Nanobody design against a DUF5880 domain-containing protein

The target is a DUF5880 domain-containing protein, or possibly one domain of it.

Target sequence: MNKAILIREKFGDVVEIDLDISPHKNEIFKIVEGRQTFIGQWPDIDVVIMKPEDGKVKNENTLPPPFDTEDVYGKILLVRMDEHSEPQDFTLEEFKSFCLRHKRLPV

Starting nanobody: EVQLVESGGGLVQPGRSLTLSCAASGFTVSKHIMGWYRQAPGKQRELVAAIFKGLTTYADSVKGRFTISRDNAKNSIYLQMNSLRPEDTALYYCAAIEPTQSEYGYWGQGTQVTVSS

Folding the sequences together gives this model.
């Protein structure tokens, strides 16, 4: 169990959750409400970005660069994964600090 | 120079298993979103499975039957395909996508899997 960030579709709807990435738990599928796909990662903070493949509702929140140029549909899940492929906590406080460093307020 | 070389395809009967391998050179698989895609004749290429830093995703049609894995020491990824069905017949491609860029990636030449009685 590790802290992760869920960005729901409504503007400003950003929450910290507890996540178990175990594949047999299927938690990521349930959280993003569909088969997840990778948007990418911010390598300086080791945060992986996922969304549902077939999201239906435009997410009103904008991701920090370089992922600020495309519309995203559905919920967005942020998970810190270190260089050894081990999950680490990523907190709402850390996400807000990261957003401020990029001169972008938390969505 | 970047290269992705798939192997392990073949002709098998329904219900059998195959393991596909993809050896990479010119980049480090652990730093890329790695994936298996497939394309049957007359159909669009579709994602089968992807892996990045221990996170995985699978197409609904293969979930529970196929397993993607990564071996960093061999700079390779694998696709274990169990309970094969005729609809799994396709050309299977290995792909790598840079995690900081959309749609930027490398593709192998593909390996054919044919599932037929």
């Amino acid at each position: 169990m590790n802290k992760a960030i869920l960005i729901r579709e409504k503007f400003g709807d950003v929450v910290e959750i507890d996540l178990d990435i175990s594949p047999h738990k299927n938690e990521i599928f349930k959280i993003v409400e569909g088969r997840q796909t990778f948007i990418g990662q911010w390598p300086d903070i080791d945060v992986v970005i996922m969304k549902p493949e077939d999201g239906k509702v435009k997410n009103e929140n904008t991701l920090p660069p370089p992922f600020d140029t495309e519309d995203v549909y559905g919920k967005i899940l942020l998970v810190r994964m270190d260089e050894h492929s081990e999950p680490q906590d990523f907190t709402l406080e850390e996400f807000k600090s990261f957003c401020l460093r990029h001169k972008r307020l938390p969505v | 120079e970047v290269q992705l070389v798939e192997s392990g395809g073949g002709l098998v009967q329904p219900g059998r298993s195959l393991t596909l391998s993809c050896a990479a050179s010119g980049f480090t698989v652990s730093k890329h979103i790695m994936g298996w895609y497939r394309q049957a004749p007359g159909k669009q290429r579709e994602l089968v499975a992807a892996i990045f830093k221990g996170l995985t995703t699978y197409a609904d049609s293969v979930k529970g039957r196929f397993t993607i894995s990564r071996d960093n020491a061999k700079n390779s990824i694998y696709l274990q395909m169990n309970s094969l069905r005729p609809e799994d017949t396709a050309l299977y491609y290995c792909a790598a996508i840079e995690p900081t860029q959309s749609e930027y990636g490398y593709w192998g030449q593909g390996t054919q899997v044919t599932v037929s009685s």

The site centres on the target strand from Q36 to Q41, where F38 forms a hydrophobic patch with I21, V48, M50 and M81. Numbering runs sequentially along each chain and follows no antibody scheme. Every structure, gain, loss and neutral result here is computed, not measured. Each step is compared with the reference, the best design so far, initially the starting nanobody.

1. The substitutions are I to F at position 33, F to L at 52 and P to L at 99. Together they make predicted binding far weaker. Binder I33 and F52 both rest on target F38, while binder P99 lies against target G40. The variant cannot be placed reliably, and no single change can be blamed.

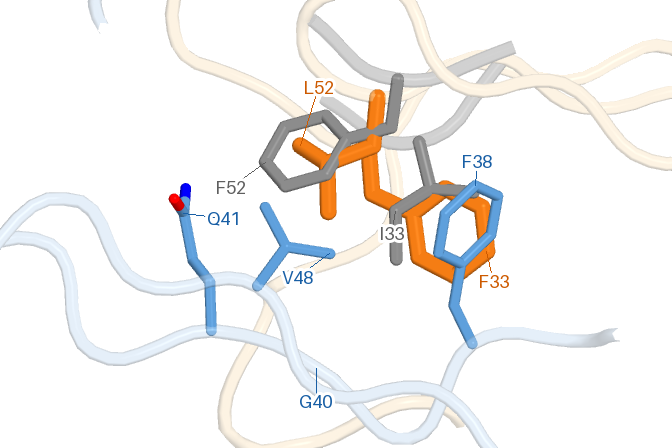
F to L at 52 and I to F at 33, with old side chains gray, new ones orange, and target F38, G40, Q41 and V48 blue. Here and below, any dashes link polar atoms that lie close in one sampled model; some don't hold up in repeat predictions, and the text doesn't count them.

2. I to T at position 33 sharply reduces predicted binding. Threonine keeps the branched shape of this CDR1 residue but is smaller and polar, probably a poor match for the ring of target F38. No dependable binding mode emerges.

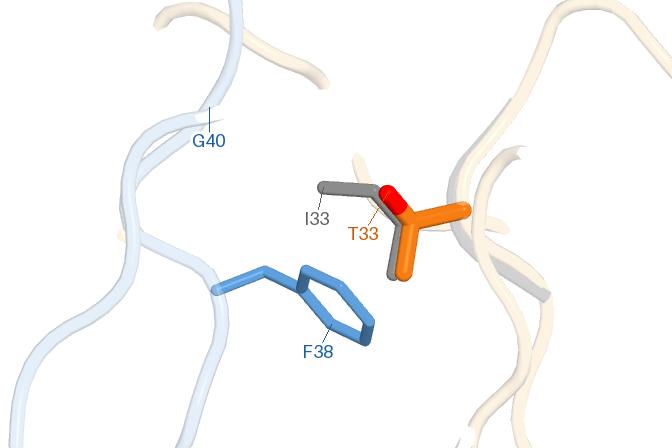
I to T at 33, overlaid on the reference pose, with target F38 and G40.

3. Y to Q at position 58 is roughly binding-neutral in the model. Either side chain only grazes target R35, so the aromatic ring appears to contribute little. The reference keeps tyrosine.

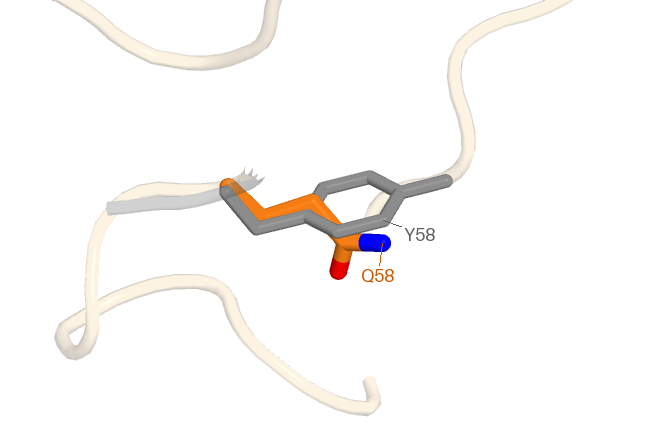
Y to Q at 58, with no target residue near enough to draw.

4. I to W at position 33, A to I at 50 and S to K at 102 are predicted to make the binder stick far less tightly. Binder I33 and A50 share target F38, and enlarging both may crowd it. The variant's placement is too uncertain to confirm this.

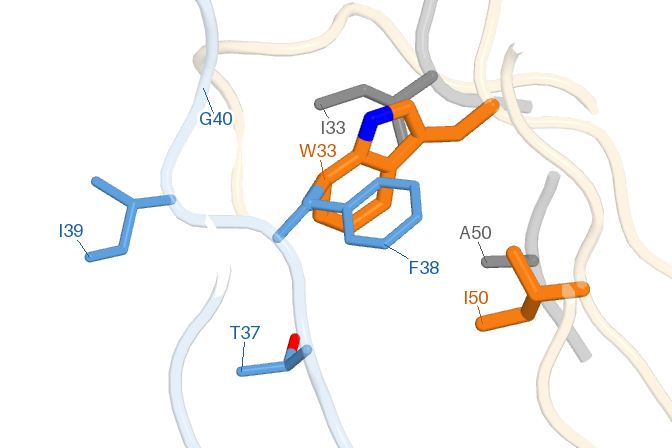
I to W at 33 and A to I at 50, with target T37 through G40.

5. I to V at position 33 greatly reduces computed binding. Valine is hydrophobic and just one carbon smaller, yet the model finds no convincing complex. The fit against target F38 seems to depend on reach as well as hydrophobicity.

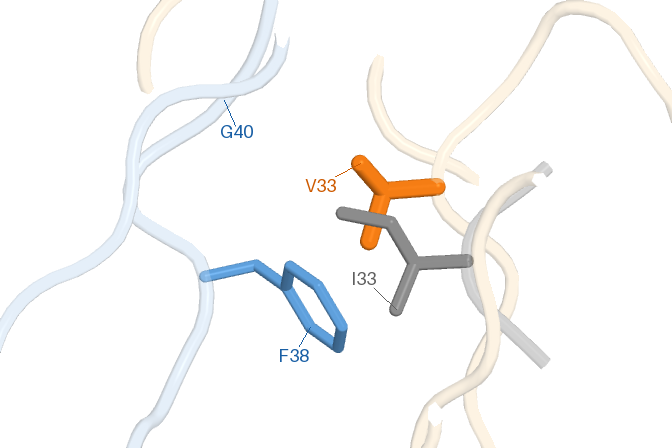
I to V at 33, with target F38 and G40.

6. S to V at position 102 is about neutral for predicted binding. Serine skims target E70, whereas valine settles against target F67. The new hydrophobic contact brings no clear benefit, and the reference stands.

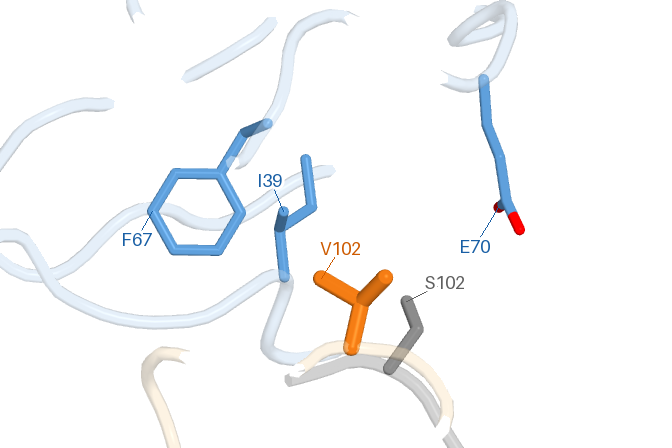
S to V at 102, with target I39, F67 and E70.

7. I to L at position 33, K to L at 53 and S to Q at 102 make the modelled grip much looser. Binder K53 forms a salt bridge with target D46 and hydrogen bonds to target Q41 and the M81 backbone, none of which a leucine side chain can supply. Reshaping position 33 could matter as much, and the variant has no reliable pose to inspect.

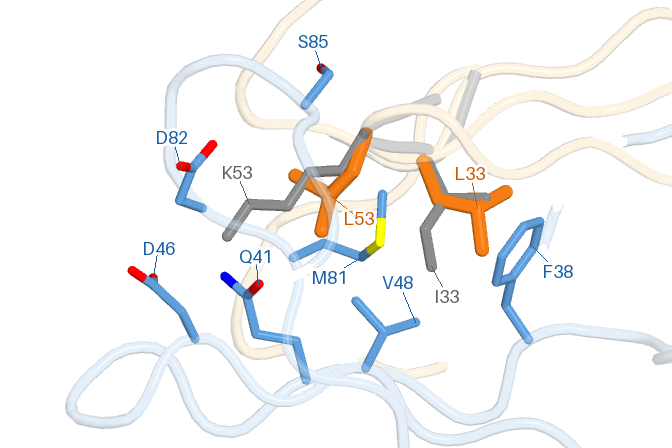
K to L at 53 and I to L at 33, overlaid on the reference pose, with target residues including F38, Q41, D46 and M81.

8. F to T at position 52 with T to N at 57 strongly reduces predicted binding. Binder F52 spans target F38, Q41 and V48, a surface threonine is probably too small to cover. The hydrogen bond from binder T57 to the target Q36 backbone may also suffer, but the new arrangement is unresolved.

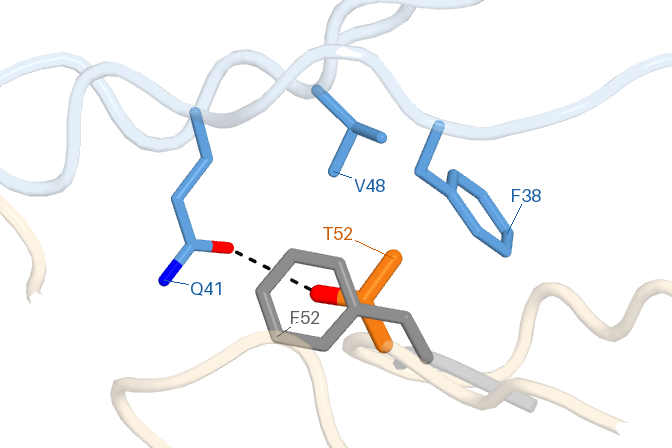
F to T at 52, with target F38, Q41 and V48.

9. T to G at position 100 is a predicted gain for binding. Threonine leans on target P43, while glycine only brushes that area. Binder K31 gains a backbone hydrogen bond to target Q41, and binder I33 and K53 reach target G40 and D82, respectively. Binder K53 and P99 lose their hydrogen bonds to Q41, and binder L55 leaves target V48. A smaller, more flexible CDR3 residue may let the whole interface settle differently. This variant becomes the reference.

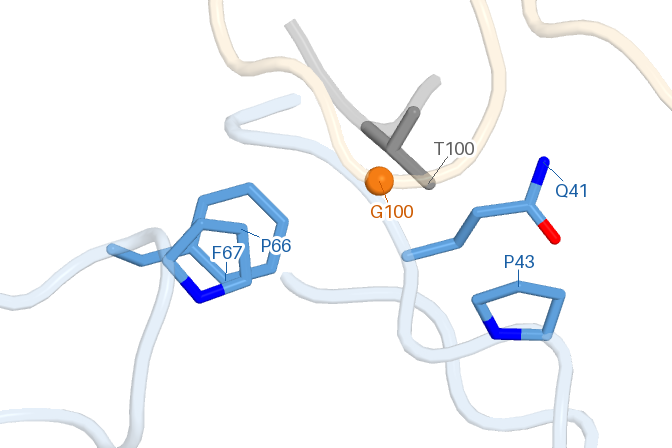
T to G at 100, with target Q41, P43, P66 and F67.

10. T to S at position 57 and G to T at 100 are expected to make the binder stick less tightly. Serine preserves the hydrogen bond to the target Q36 backbone, while the contact shifts of step 9 reverse. That suggests the restored threonine at 100 is costly, though the pair is not separated.

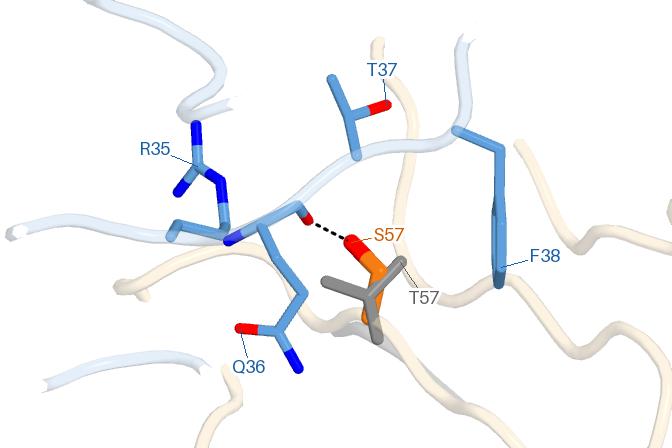
T to S at 57, with target R35 through F38.

11. T to S at position 28, T to A at 57 and S to V at 102 together boost predicted binding. Binder position 57 trades its hydrogen bond to target Q36 for nonpolar contact with target F38. Binder S102 already meets target F67 in this reference, and valine adds target P66. Position 28 has no lasting contact either way. Better hydrophobic coverage is a plausible cause, with individual contributions unknown. All three enter the reference.

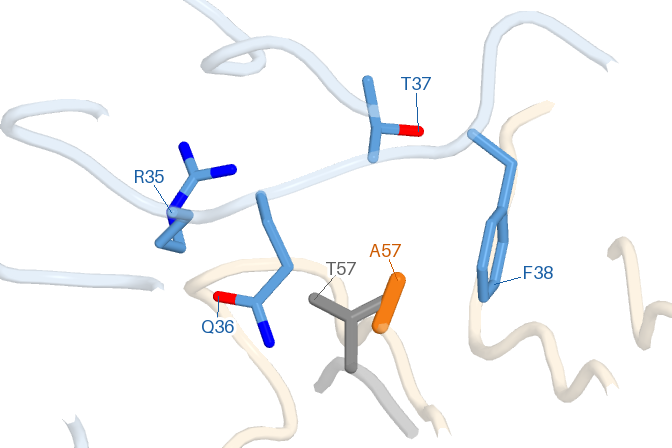
T to A at 57, with target R35 through F38.

12. I to L at position 51 with K to N at 53 is a large computed loss for binding. Binder I51 is only marginally near target F38, but binder K53 now hydrogen bonds to the backbone of target M81 and D82 and lies along target S85. Asparagine may be too short to do likewise, although no trustworthy pose is available to check.

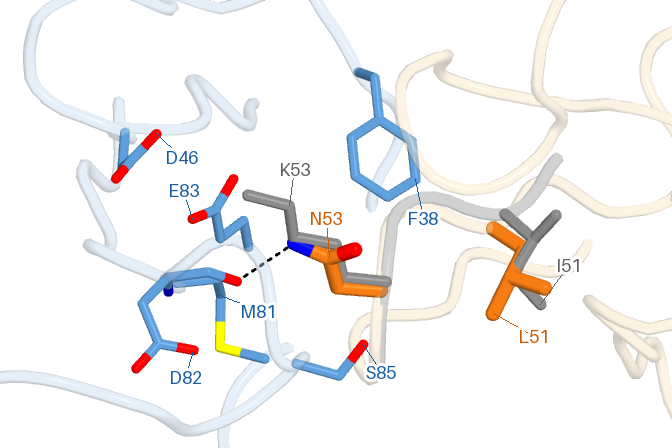
K to N at 53 and I to L at 51, with target residues including F38, M81, D82 and S85.

13. K to T at position 31, L to V at 55 and P to N at 99 make predicted binding much weaker. Binder L55 nestles among target I21, F38, M50 and M81, where valine could leave a gap. Replacing binder P99, which meets target P43, may also loosen CDR3. Binder K31 bonds through its backbone, so its identity may matter less. The variant's orientation remains uncertain.

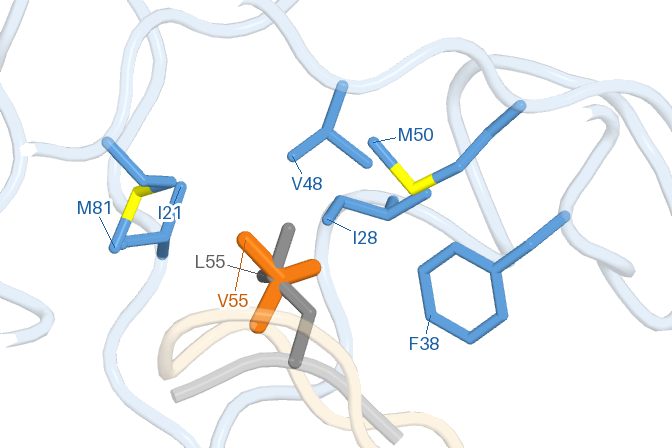
L to V at 55, with target I21, I28, F38, V48, M50 and M81.

14. A to S at position 57, G to T at 100 and Y to F at 104 greatly reduce modelled binding. Serine leaves target F38 to bond with the Q36 backbone, threonine returns to target P43, and position 104 stays out of steady contact. Binder K53 regains its target D46 salt bridge and Q41 hydrogen bond but loses its bond to D82. The binder K31 and I33 contacts gained in step 9 also vanish. The recovered polar contacts apparently do not compensate.

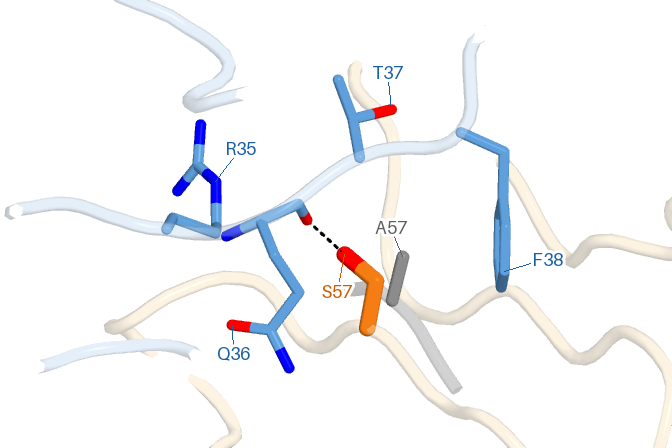
A to S at 57, with target R35 through F38.

15. G to K at position 100 is a large predicted loss for binding. Glycine sits lightly by target Q41, P43 and P66, whereas lysine finds no stable partner, and binder L55 loses target M50. These modest changes do not fully explain the drop; added bulk or lost backbone freedom may contribute.

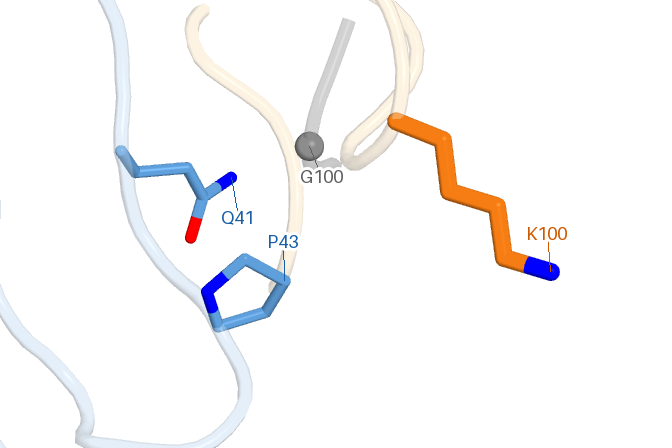
G to K at 100, with target Q41 and P43.

16. I to Q at position 97 and Y to F at 104 are predicted to make the binder stick more tightly. Isoleucine has no consistent target contact, but glutamine hydrogen bonds to the backbone of target I39, and binder P99 gains contact with target Q41. Neither residue at 104 engages the target steadily. The new bond is a plausible explanation, though neither substitution is tested alone. Both join the reference.

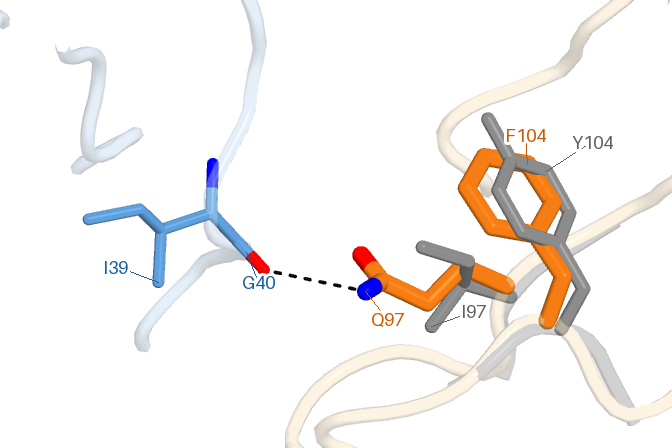
I to Q at 97 and Y to F at 104, with target I39 and G40.

17. A to S at position 57, G to L at 100 and Q to S at 101 reduce predicted binding. Binder S57 bonds to the target Q36 backbone while keeping target F38, and binder L100 covers target W42, P43 and P66. Position 101 remains peripheral, and binder P99 loses target Q41. The added contacts may come at the cost of a less favorable loop shape.

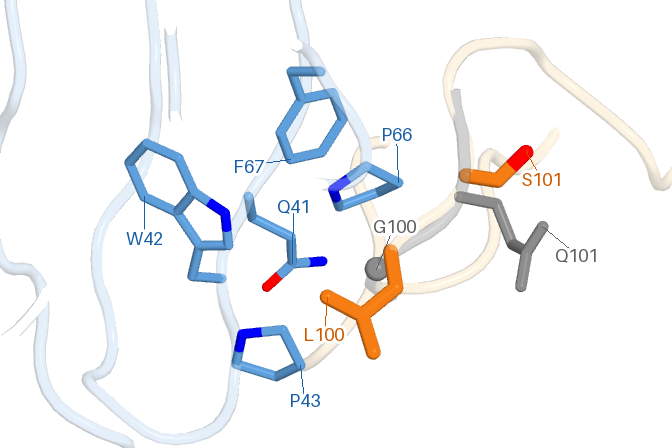
G to L at 100 and Q to S at 101, with target Q41, W42, P43, P66 and F67.

18. F to M at position 52 is a computed loss for binding. Methionine reaches the same target residues, F38, Q41 and V48, while binder L55 shifts from target M50 to V48. A rigid aromatic ring probably fits beside target F38 better than a flexible chain does.

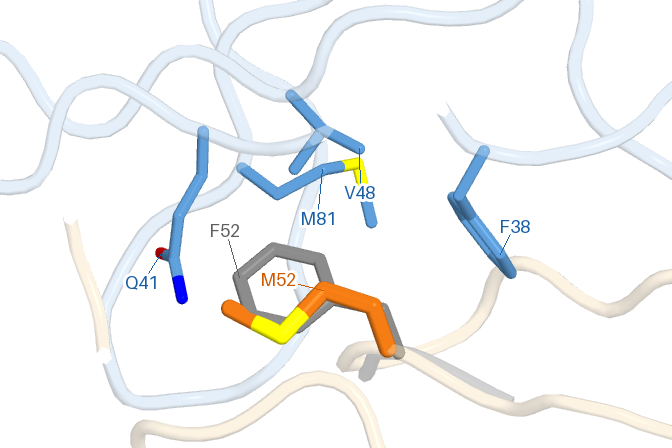
F to M at 52, with target F38, Q41, V48 and M81.

The best design is the reference from step 16, predicted to bind far better than the start, with a confidently modelled interface. It carries S28, A57, Q97, G100, V102 and F104.

Final sequence: EVQLVESGGGLVQPGRSLTLSCAASGFSVSKHIMGWYRQAPGKQRELVAAIFKGLTAYADSVKGRFTISRDNAKNSIYLQMNSLRPEDTALYYCAAQEPGQVEFGYWGQGTQVTVSS

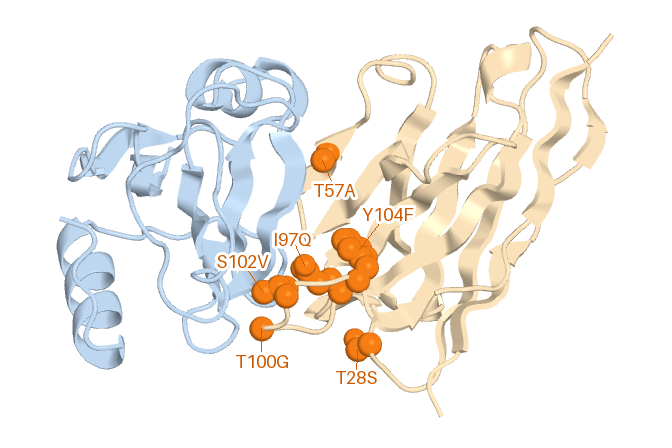
The final complex, with the target pale blue, the binder pale orange and side chains that differ from the start as orange spheres.

The predictions favor a closely fitted hydrophobic cluster around target F38, made of binder I33, A50, F52, L55 and A57. Single substitutions support isoleucine at 33 and phenylalanine at 52, while the others rest on contacts and combined changes. Around this cluster, the favored design bonds to the target backbone through long polar side chains: binder K53 to target M81 and D82, and binder Q97 to target I39. In CDR3, the predictions prefer glycine at 100 and accommodate valine at 102 against target P66 and F67. They argue against shrinking position 33, crowding target F38, placing threonine, lysine or leucine at 100, or pursuing extra hydrogen bonds and salt bridges at the expense of the overall fit.